# Fitting a nanobody to a winged helix-turn-helix regulator

How does a protein grip a surface where small side chains and exposed backbone lie beside tyrosine and lysine? It must cover nonpolar atoms without stranding polar groups away from water. That is the problem at this mostly helical site on a winged helix-turn-helix transcriptional regulator from the Terrabacteria group.

Target sequence: MDYGTCAAVCNVLSDATRLKIVDMLSCEEMCACDLLEHLEISQSTLSYHMKALTSCGLVLGEKQGPWMRYHLDTTRFEELARYIGHLSMEKEDCICEAAKRNCADSIKVNEQMEEKK

Starting nanobody: QVQLVETGGGLVQAGGSLRLSCATSGFTSDRFIAGWYRQAPGKERELVASIFSNGVPIYADSVKGRFTISRDNAKNTISLEMNSLKPDDTAVYYCNILDLDYPGRENWGQGTQVTVSS

Predicted starting complex, target first:
Amino acid sequence: MDYGTCAAVCNVLSDATRLKIVDMLSCEEMCACDLLEHLEISQSTLSYHMKALTSCGLVLGEKQGPWMRYHLDTTRFEELARYIGHLSMEKEDCICEAAKRNCADSIKVNEQMEEKK
Amino acid sequence: QVQLVETGGGLVQAGGSLRLSCATSGFTSDRFIAGWYRQAPGKERELVASIFSNGVPIYADSVKGRFTISRDNAKNTISLEMNSLKPDDTAVYYCNILDLDYPGRENWGQGTQVTVSS
Repeated sequence: MDYGTCAAVCNVLSDATRLKIVDMLSCEEMCACDLLEHLEISQSTLSYHMKALTSCGLVLGEKQGPWMRYHLDTTRFEELARYIGHLSMEKEDCICEAAKRNCADSIKVNEQMEEKK
Repeated sequence: QVQLVETGGGLVQAGGSLRLSCATSGFTSDRFIAGWYRQAPGKERELVASIFSNGVPIYADSVKGRFTISRDNAKNTISLEMNSLKPDDTAVYYCNILDLDYPGRENWGQGTQVTVSS
């Protein structure tokens, strides 16, 4: 996963109804009728939300009889969670490694000058 | 009013290529998902590829490595380049654009037929 993909997926999750849908699907696979019963929204509004969630790969849908059934892609959610967690972690290969080394070199030079005094 | 017009479908032999185009007009949101869907006879409409407003594409597993979605902001077009086509890719292809800031607003074109012969 990269910055752009993470940002795109986060844009989809930037909606309270879609977050609730994800939370509901964490319990078990659900059909559209189950989701409608708990969300108090129209079928067309649910269809919109599910298209957003499936378009970023967080939710998978399949037809079962006259109804769509939805489930989370848990592998994709784990990938997202690891990526977000990794962004905040101290790392050996941090994005600013070259800048960090330059700052360290500047400090070292100043210390050597002070010691010779 | 948002309008979507699909073009570029046709008949092609297996292993061949096609390029679909979707002209968009009347759409002004900065937060959106554009996508290509397909519907084969007797099957449900399924997502093939999506592209986010930041330019990031996402593909269905069945088309990864064979299809490329792109967007030309200057021409307001969404394209699907389809390579290594298989008979299973035979379907009517539809483009769609979802406004992430305005739920419940879906816009569909009439679709373009893609037929892949063996």

All structures and binding outcomes here come from computation, and none has been measured. Numbering runs sequentially along each chain, without an antibody scheme, and residues belong to the nanobody unless marked as the target's. Each design is compared with the parent sequence, the best so far, and its swaps are kept only if it comes out ahead.

## 1. I58→Y + R105→S

What follows from a ring in CDR2 and one less charge in CDR3? The pair is predicted to boost binding and enters the parent sequence. Where I58 meets target C56, the broader Y58 covers target S55, C56 and G57. Position 105 only grazes target Y48 either way, so tyrosine is the likelier contributor, though it is not tested alone.

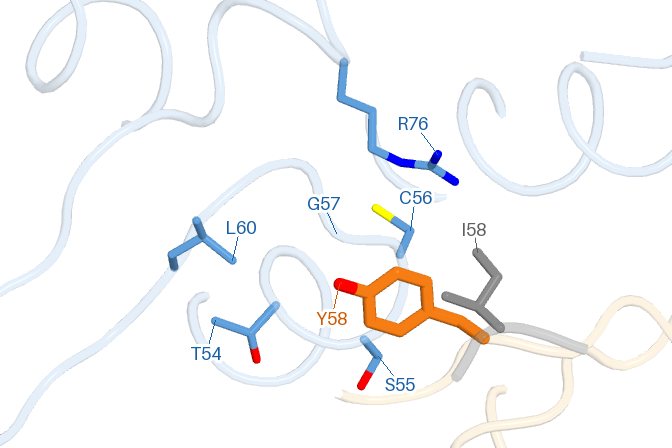
I58→Y, with the old side chain gray, the new one orange, and target residues including S55, C56 and G57 blue. Only one of the repeated predictions is pictured each time, with dashes for its possible hydrogen bonds; only those that persist from model to model count as bonds in the text.

## 2. L100→Q + Y102→F

What if CDR3 gains an amide and sheds a hydroxyl? This design comes out behind in the prediction. Unlike the loosely touching leucine, Q100 hydrogen-bonds to target N11 and Y48, but R31 loses its bonds to target N11 and S14. Glutamine may be competing for an occupied partner.

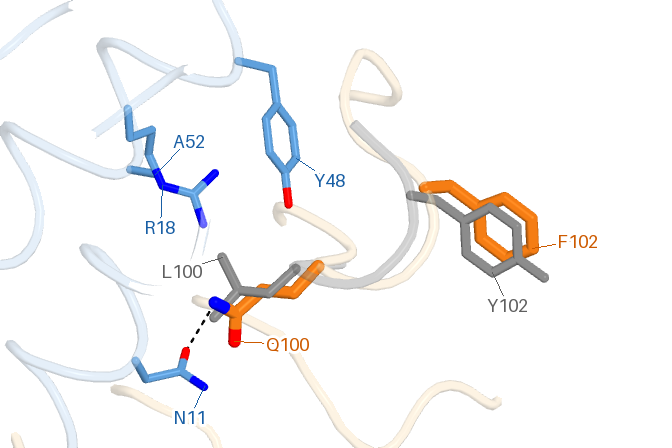
L100→Q + Y102→F near target N11, R18 and Y48.

## 3. P103→V

How does valine compare with proline in CDR3? It comes out ahead in the prediction and is kept. Both rest against target Y48 and H49, but Y102 now gains a backbone hydrogen bond to target Y48. Removing proline's ring may let the loop settle more comfortably.

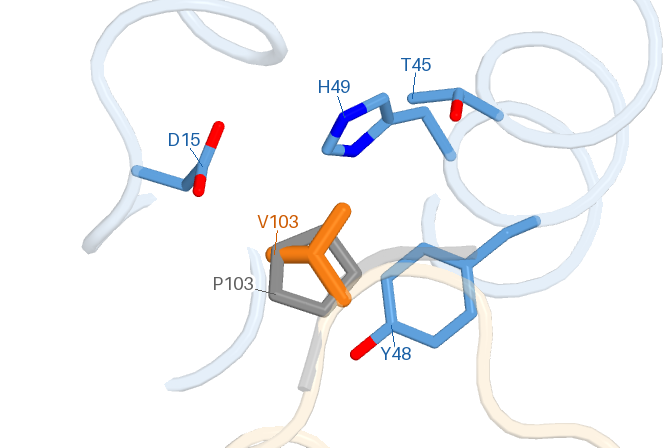
P103→V beside target Y48 and H49.

## 4. I33→T

Can threonine stand in for isoleucine in CDR1? The swap is predicted to diminish binding sharply. I33 lies against target A52 and S55, whereas the variant cannot be placed reliably. A smaller, polar side chain probably leaves that patch poorly covered.

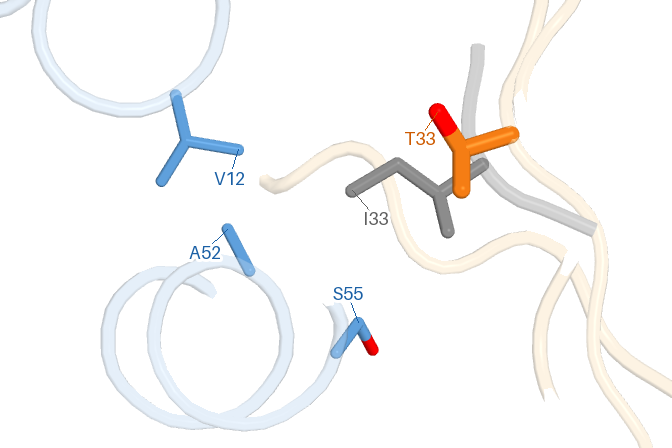
I33→T laid onto the earlier pose, near target V12, A52 and S55.

## 5. S105→I

What does a hydrocarbon do at the interface's edge? Predicted binding falls. Serine skims target Y48, and isoleucine finds no lasting partner. F52 and Y58 lose target S55 while L100 gains target N11 and V12, suggesting an unfavorable shift in seating.

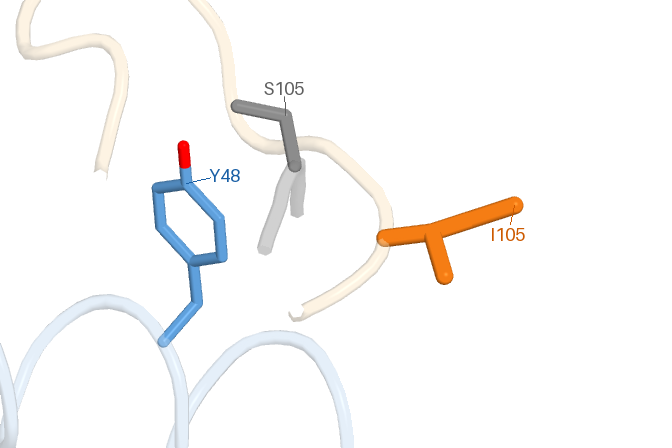
S105→I with target Y48.

## 6. Y58→I + L98→D

Suppose isoleucine returns and CDR3 gains an acid? The design lands far behind in the prediction. D98 forms a salt bridge with target K51 but gives up leucine's contacts with target Y48 and A52, while I58 retains only target C56. The charge pair apparently cannot repay the lost coverage.

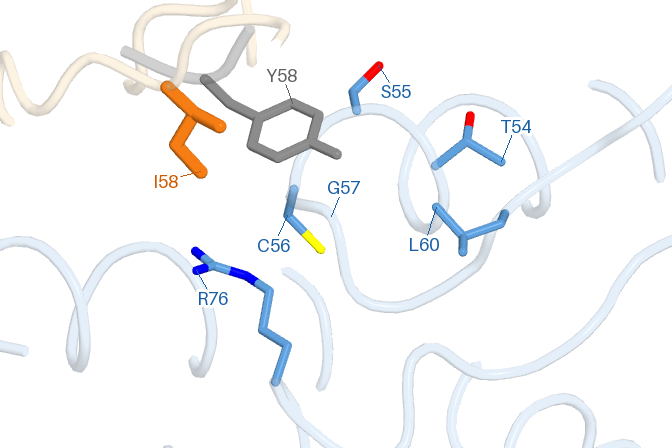
Y58→I near target S55, C56 and G57.

## 7. R31→L + F52→Y + Y102→D

What happens when every CDR changes? Modelled binding drops steeply. L31 touches target N11 but cannot reproduce arginine's hydrogen bonds. Y52 bonds to target N11 and leaves target V12, S55 and C56, while D102 loses the backbone bond to target Y48. Any of these losses could contribute.

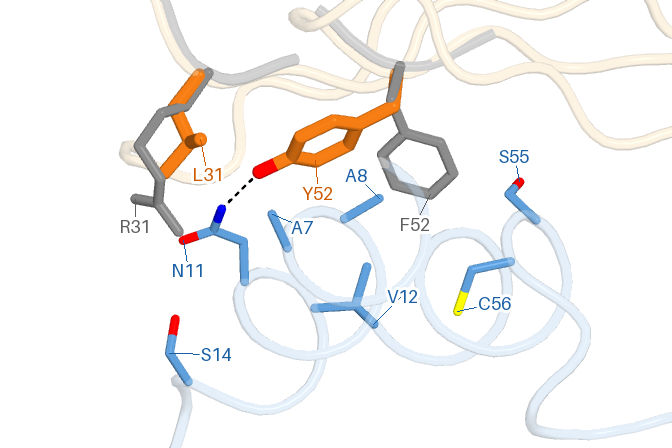
F52→Y + R31→L around target N11, V12 and S14.

## 8. S50→H + D99→M + Y102→W

How do three larger side chains fare? Together they are predicted to diminish binding. Each keeps its predecessor's contacts, with target S55 or Y48. Elsewhere, I33 loses target A52, and R31 leaves target S14 and nears the like-charged target R18, so the cost may be indirect.

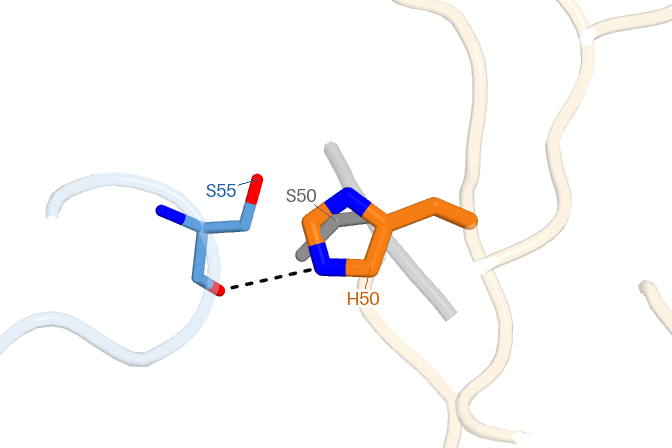
S50→H beside target S55.

## 9. N54→D + L100→A

What comes of charging CDR2 and trimming CDR3? This design falls far behind, with no dependable predicted pose. N54 hydrogen-bonds to the backbone of target G4, and if it acts as donor, aspartate cannot replace it. L100 touches the target only lightly but might support its own loop.

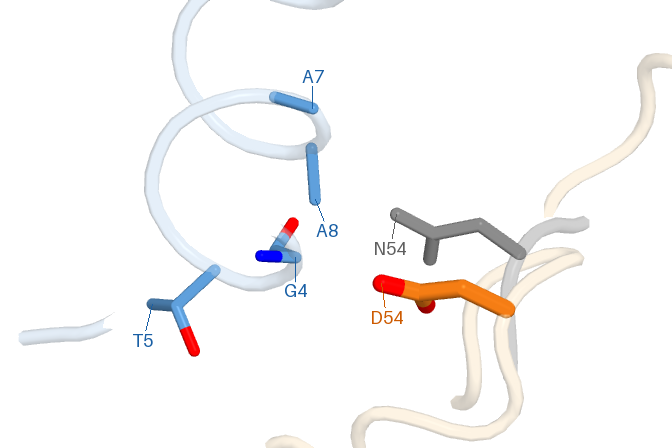
N54→D laid onto the earlier pose, near target G4, T5 and A8.

## 10. D99→Y + E106→M

Can neutral residues replace two CDR3 acids? The prediction puts this design behind. Y99 preserves the backbone bond to target Y48. M106 lies against target Y48 and K51 but cannot make glutamate's salt bridge, a plausible part of the cost.

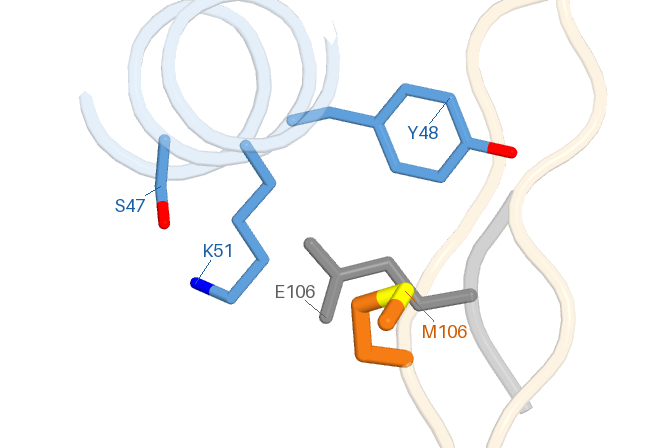
E106→M near target Y48 and K51.

## 11. L98→I

Does it matter where this side chain branches? Predicted binding is about the same, so leucine stays. Isoleucine keeps target Y48 and K51 while losing target A52, which suggests some tolerance for hydrocarbon shape.

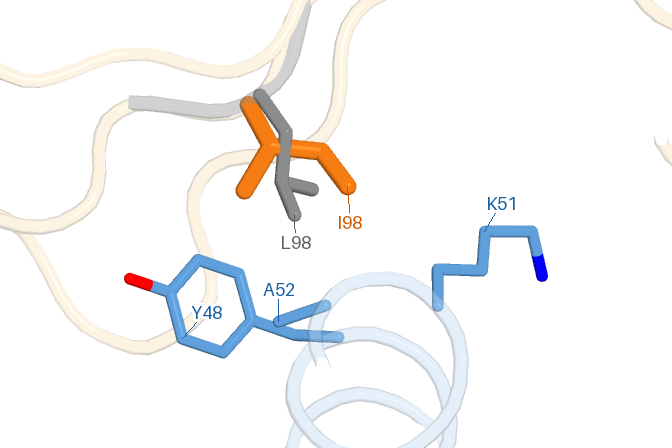
L98→I beside target Y48, K51 and A52.

## 12. Y102→E + E106→D

What about adding one acid and shortening another? The design comes out level in the prediction, and the parent sequence stands. D106 still pairs with target K51, and E102 keeps the backbone bond to target Y48, which evidently needs no ring at position 102.

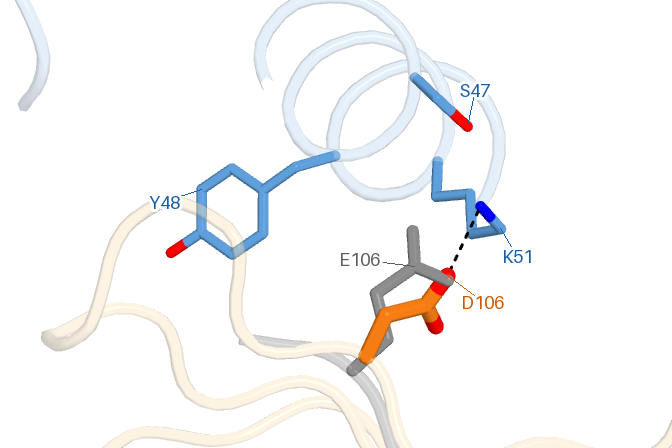
E106→D near target S47 and K51.

## 13. L98→F + D99→L + E106→L

How does a more hydrophobic CDR3 fare? It is predicted to diminish binding greatly, and no trustworthy arrangement emerges. L106 cannot form the salt bridge to target K51, and F98 may crowd leucine's place by target Y48 and A52, but these effects cannot be separated.

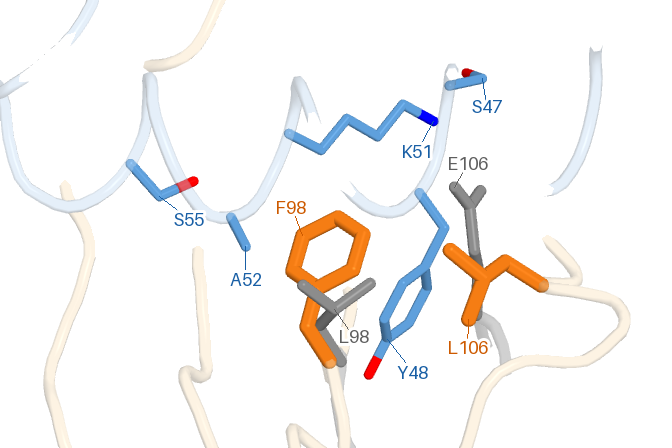
L98→F + E106→L around target Y48, K51 and A52.

## 14. F52→Y + L98→I + E106→Y

What if two tyrosines accompany isoleucine? The combination comes out far behind in the prediction. Y52 again trades target V12, S55 and C56 for target N11, and Y106 loses target K51. Since L98→I alone is neutral, suspicion falls on the tyrosines.

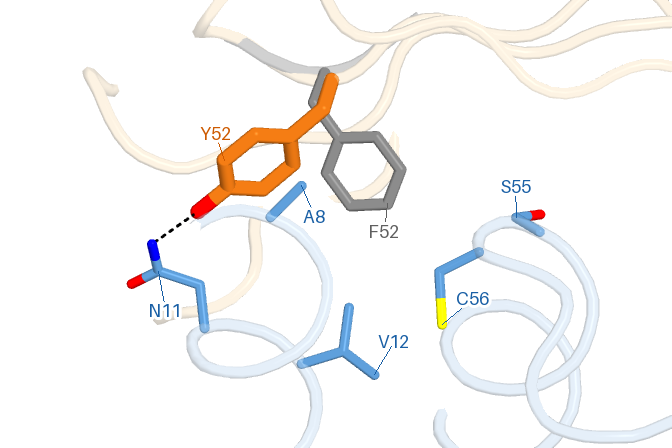
F52→Y among target A8, N11, V12 and C56.

## 15. D101→N + Y102→E + S105→N

Does rearranging the polar groups on CDR3 change anything? It is predicted to boost binding, and all three swaps join the parent sequence. N101 has no steady partner, E102 lacks the earlier backbone bond to target Y48, and N105 merely brushes that residue. The contacts do not explain the gain.

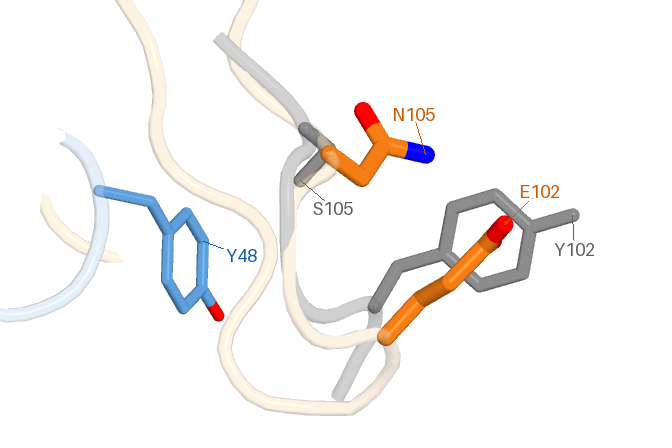
Y102→E + S105→N with target Y48.

## 16. G104→L

Is there room for leucine in place of glycine? Predicted binding falls sharply. Neither does more than graze target Y48, but V103 loses target H49 and R31 loses target S14. Glycine may permit a loop shape that leucine resists.

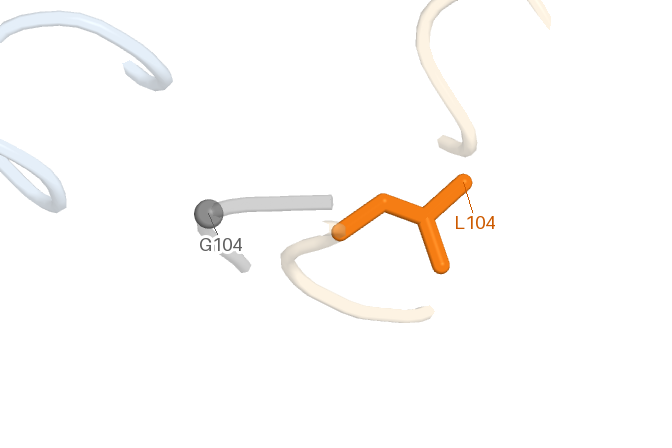
G104→L with the old binder laid onto the new pose, and no target residue close enough to draw.

## 17. F52→L + Y58→Q

Can CDR2 do without these two rings? The design finishes far behind in the prediction. L52 keeps target A8 and C56 but loses target V12 and S55, while Q58 only skims the stretch that tyrosine covers. Both seem to loosen the fit.

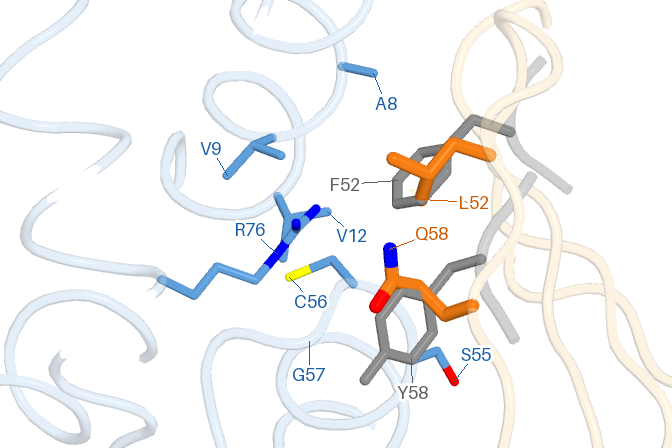
Y58→Q + F52→L around target A8, V12, S55 and C56.

## 18. N54→L + Y58→E

What do leucine and glutamate bring to CDR2? They are predicted to diminish binding substantially. L54 exchanges the bond to target G4 for contact with target A7. E58 forms a salt bridge with target R76 but abandons target S55, C56 and G57, apparently another poor trade of coverage for charge.

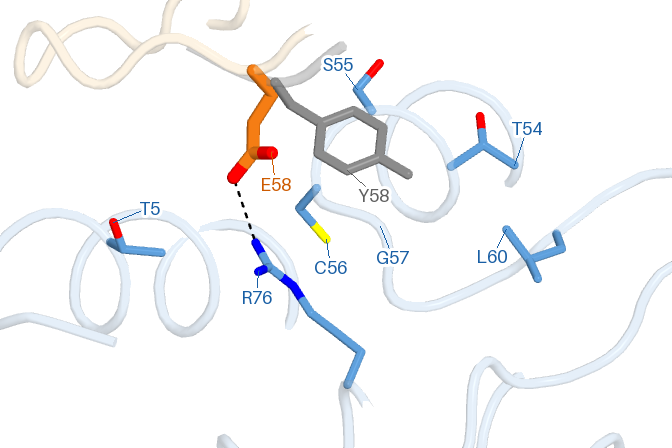
Y58→E near target S55, C56 and R76.

## 19. F52→L

What does this leucine do alone? It comes out behind in the prediction, retaining target A8 but losing target V12, S55 and C56. The ring's breadth seems to matter, and the steeper fall in design 17 suggests that Y58→Q adds a cost there.

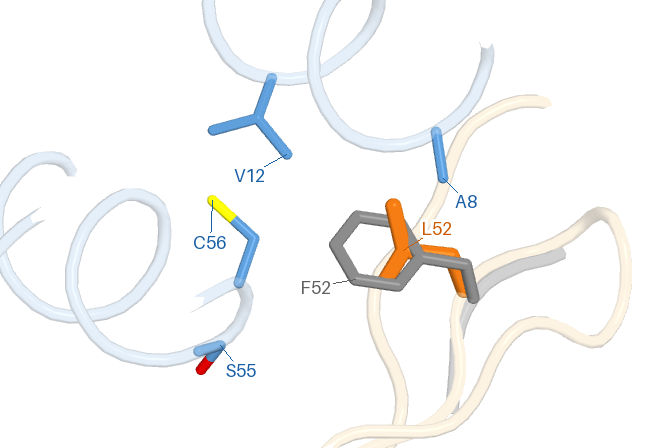
F52→L among target A8, V12, S55 and C56.

## What does this target want from a binder?

Design 15 is the overall best, far ahead of the start in predicted binding, with a moderately confident modelled interface. Its net changes are I58→Y + D101→N + Y102→E + P103→V + R105→N.

Final nanobody: QVQLVETGGGLVQAGGSLRLSCATSGFTSDRFIAGWYRQAPGKERELVASIFSNGVPYYADSVKGRFTISRDNAKNTISLEMNSLKPDDTAVYYCNILDLNEVGNENWGQGTQVTVSS

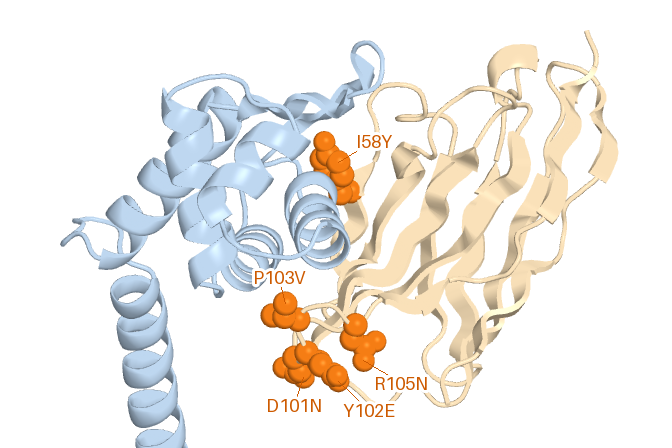
The final complex, with the target pale blue, the binder pale orange, and side chains that differ from the start as orange spheres.

The predictions favor broad, close coverage of the target's small residues: phenylalanine at 52 across target A8, V12, S55 and C56, tyrosine at 58 along target S55 to G57, and isoleucine at 33 against target A52 and S55. Around target Y48, they favor leucine or isoleucine at 98 and valine at 103, with glycine next door at 104.

The favored polar contacts are an acid at 106, long or short, for target K51, arginine at 31 for target N11 and S14, and asparagine at 54 for target G4, although none of these positions is changed alone. Polar residues suit the peripheral positions 101, 102 and 105.

The predictions discourage threonine at 33, leucine at 104 and isoleucine at 105. More generally, they disfavor designs that gain a hydrogen bond or salt bridge by surrendering an existing close fit.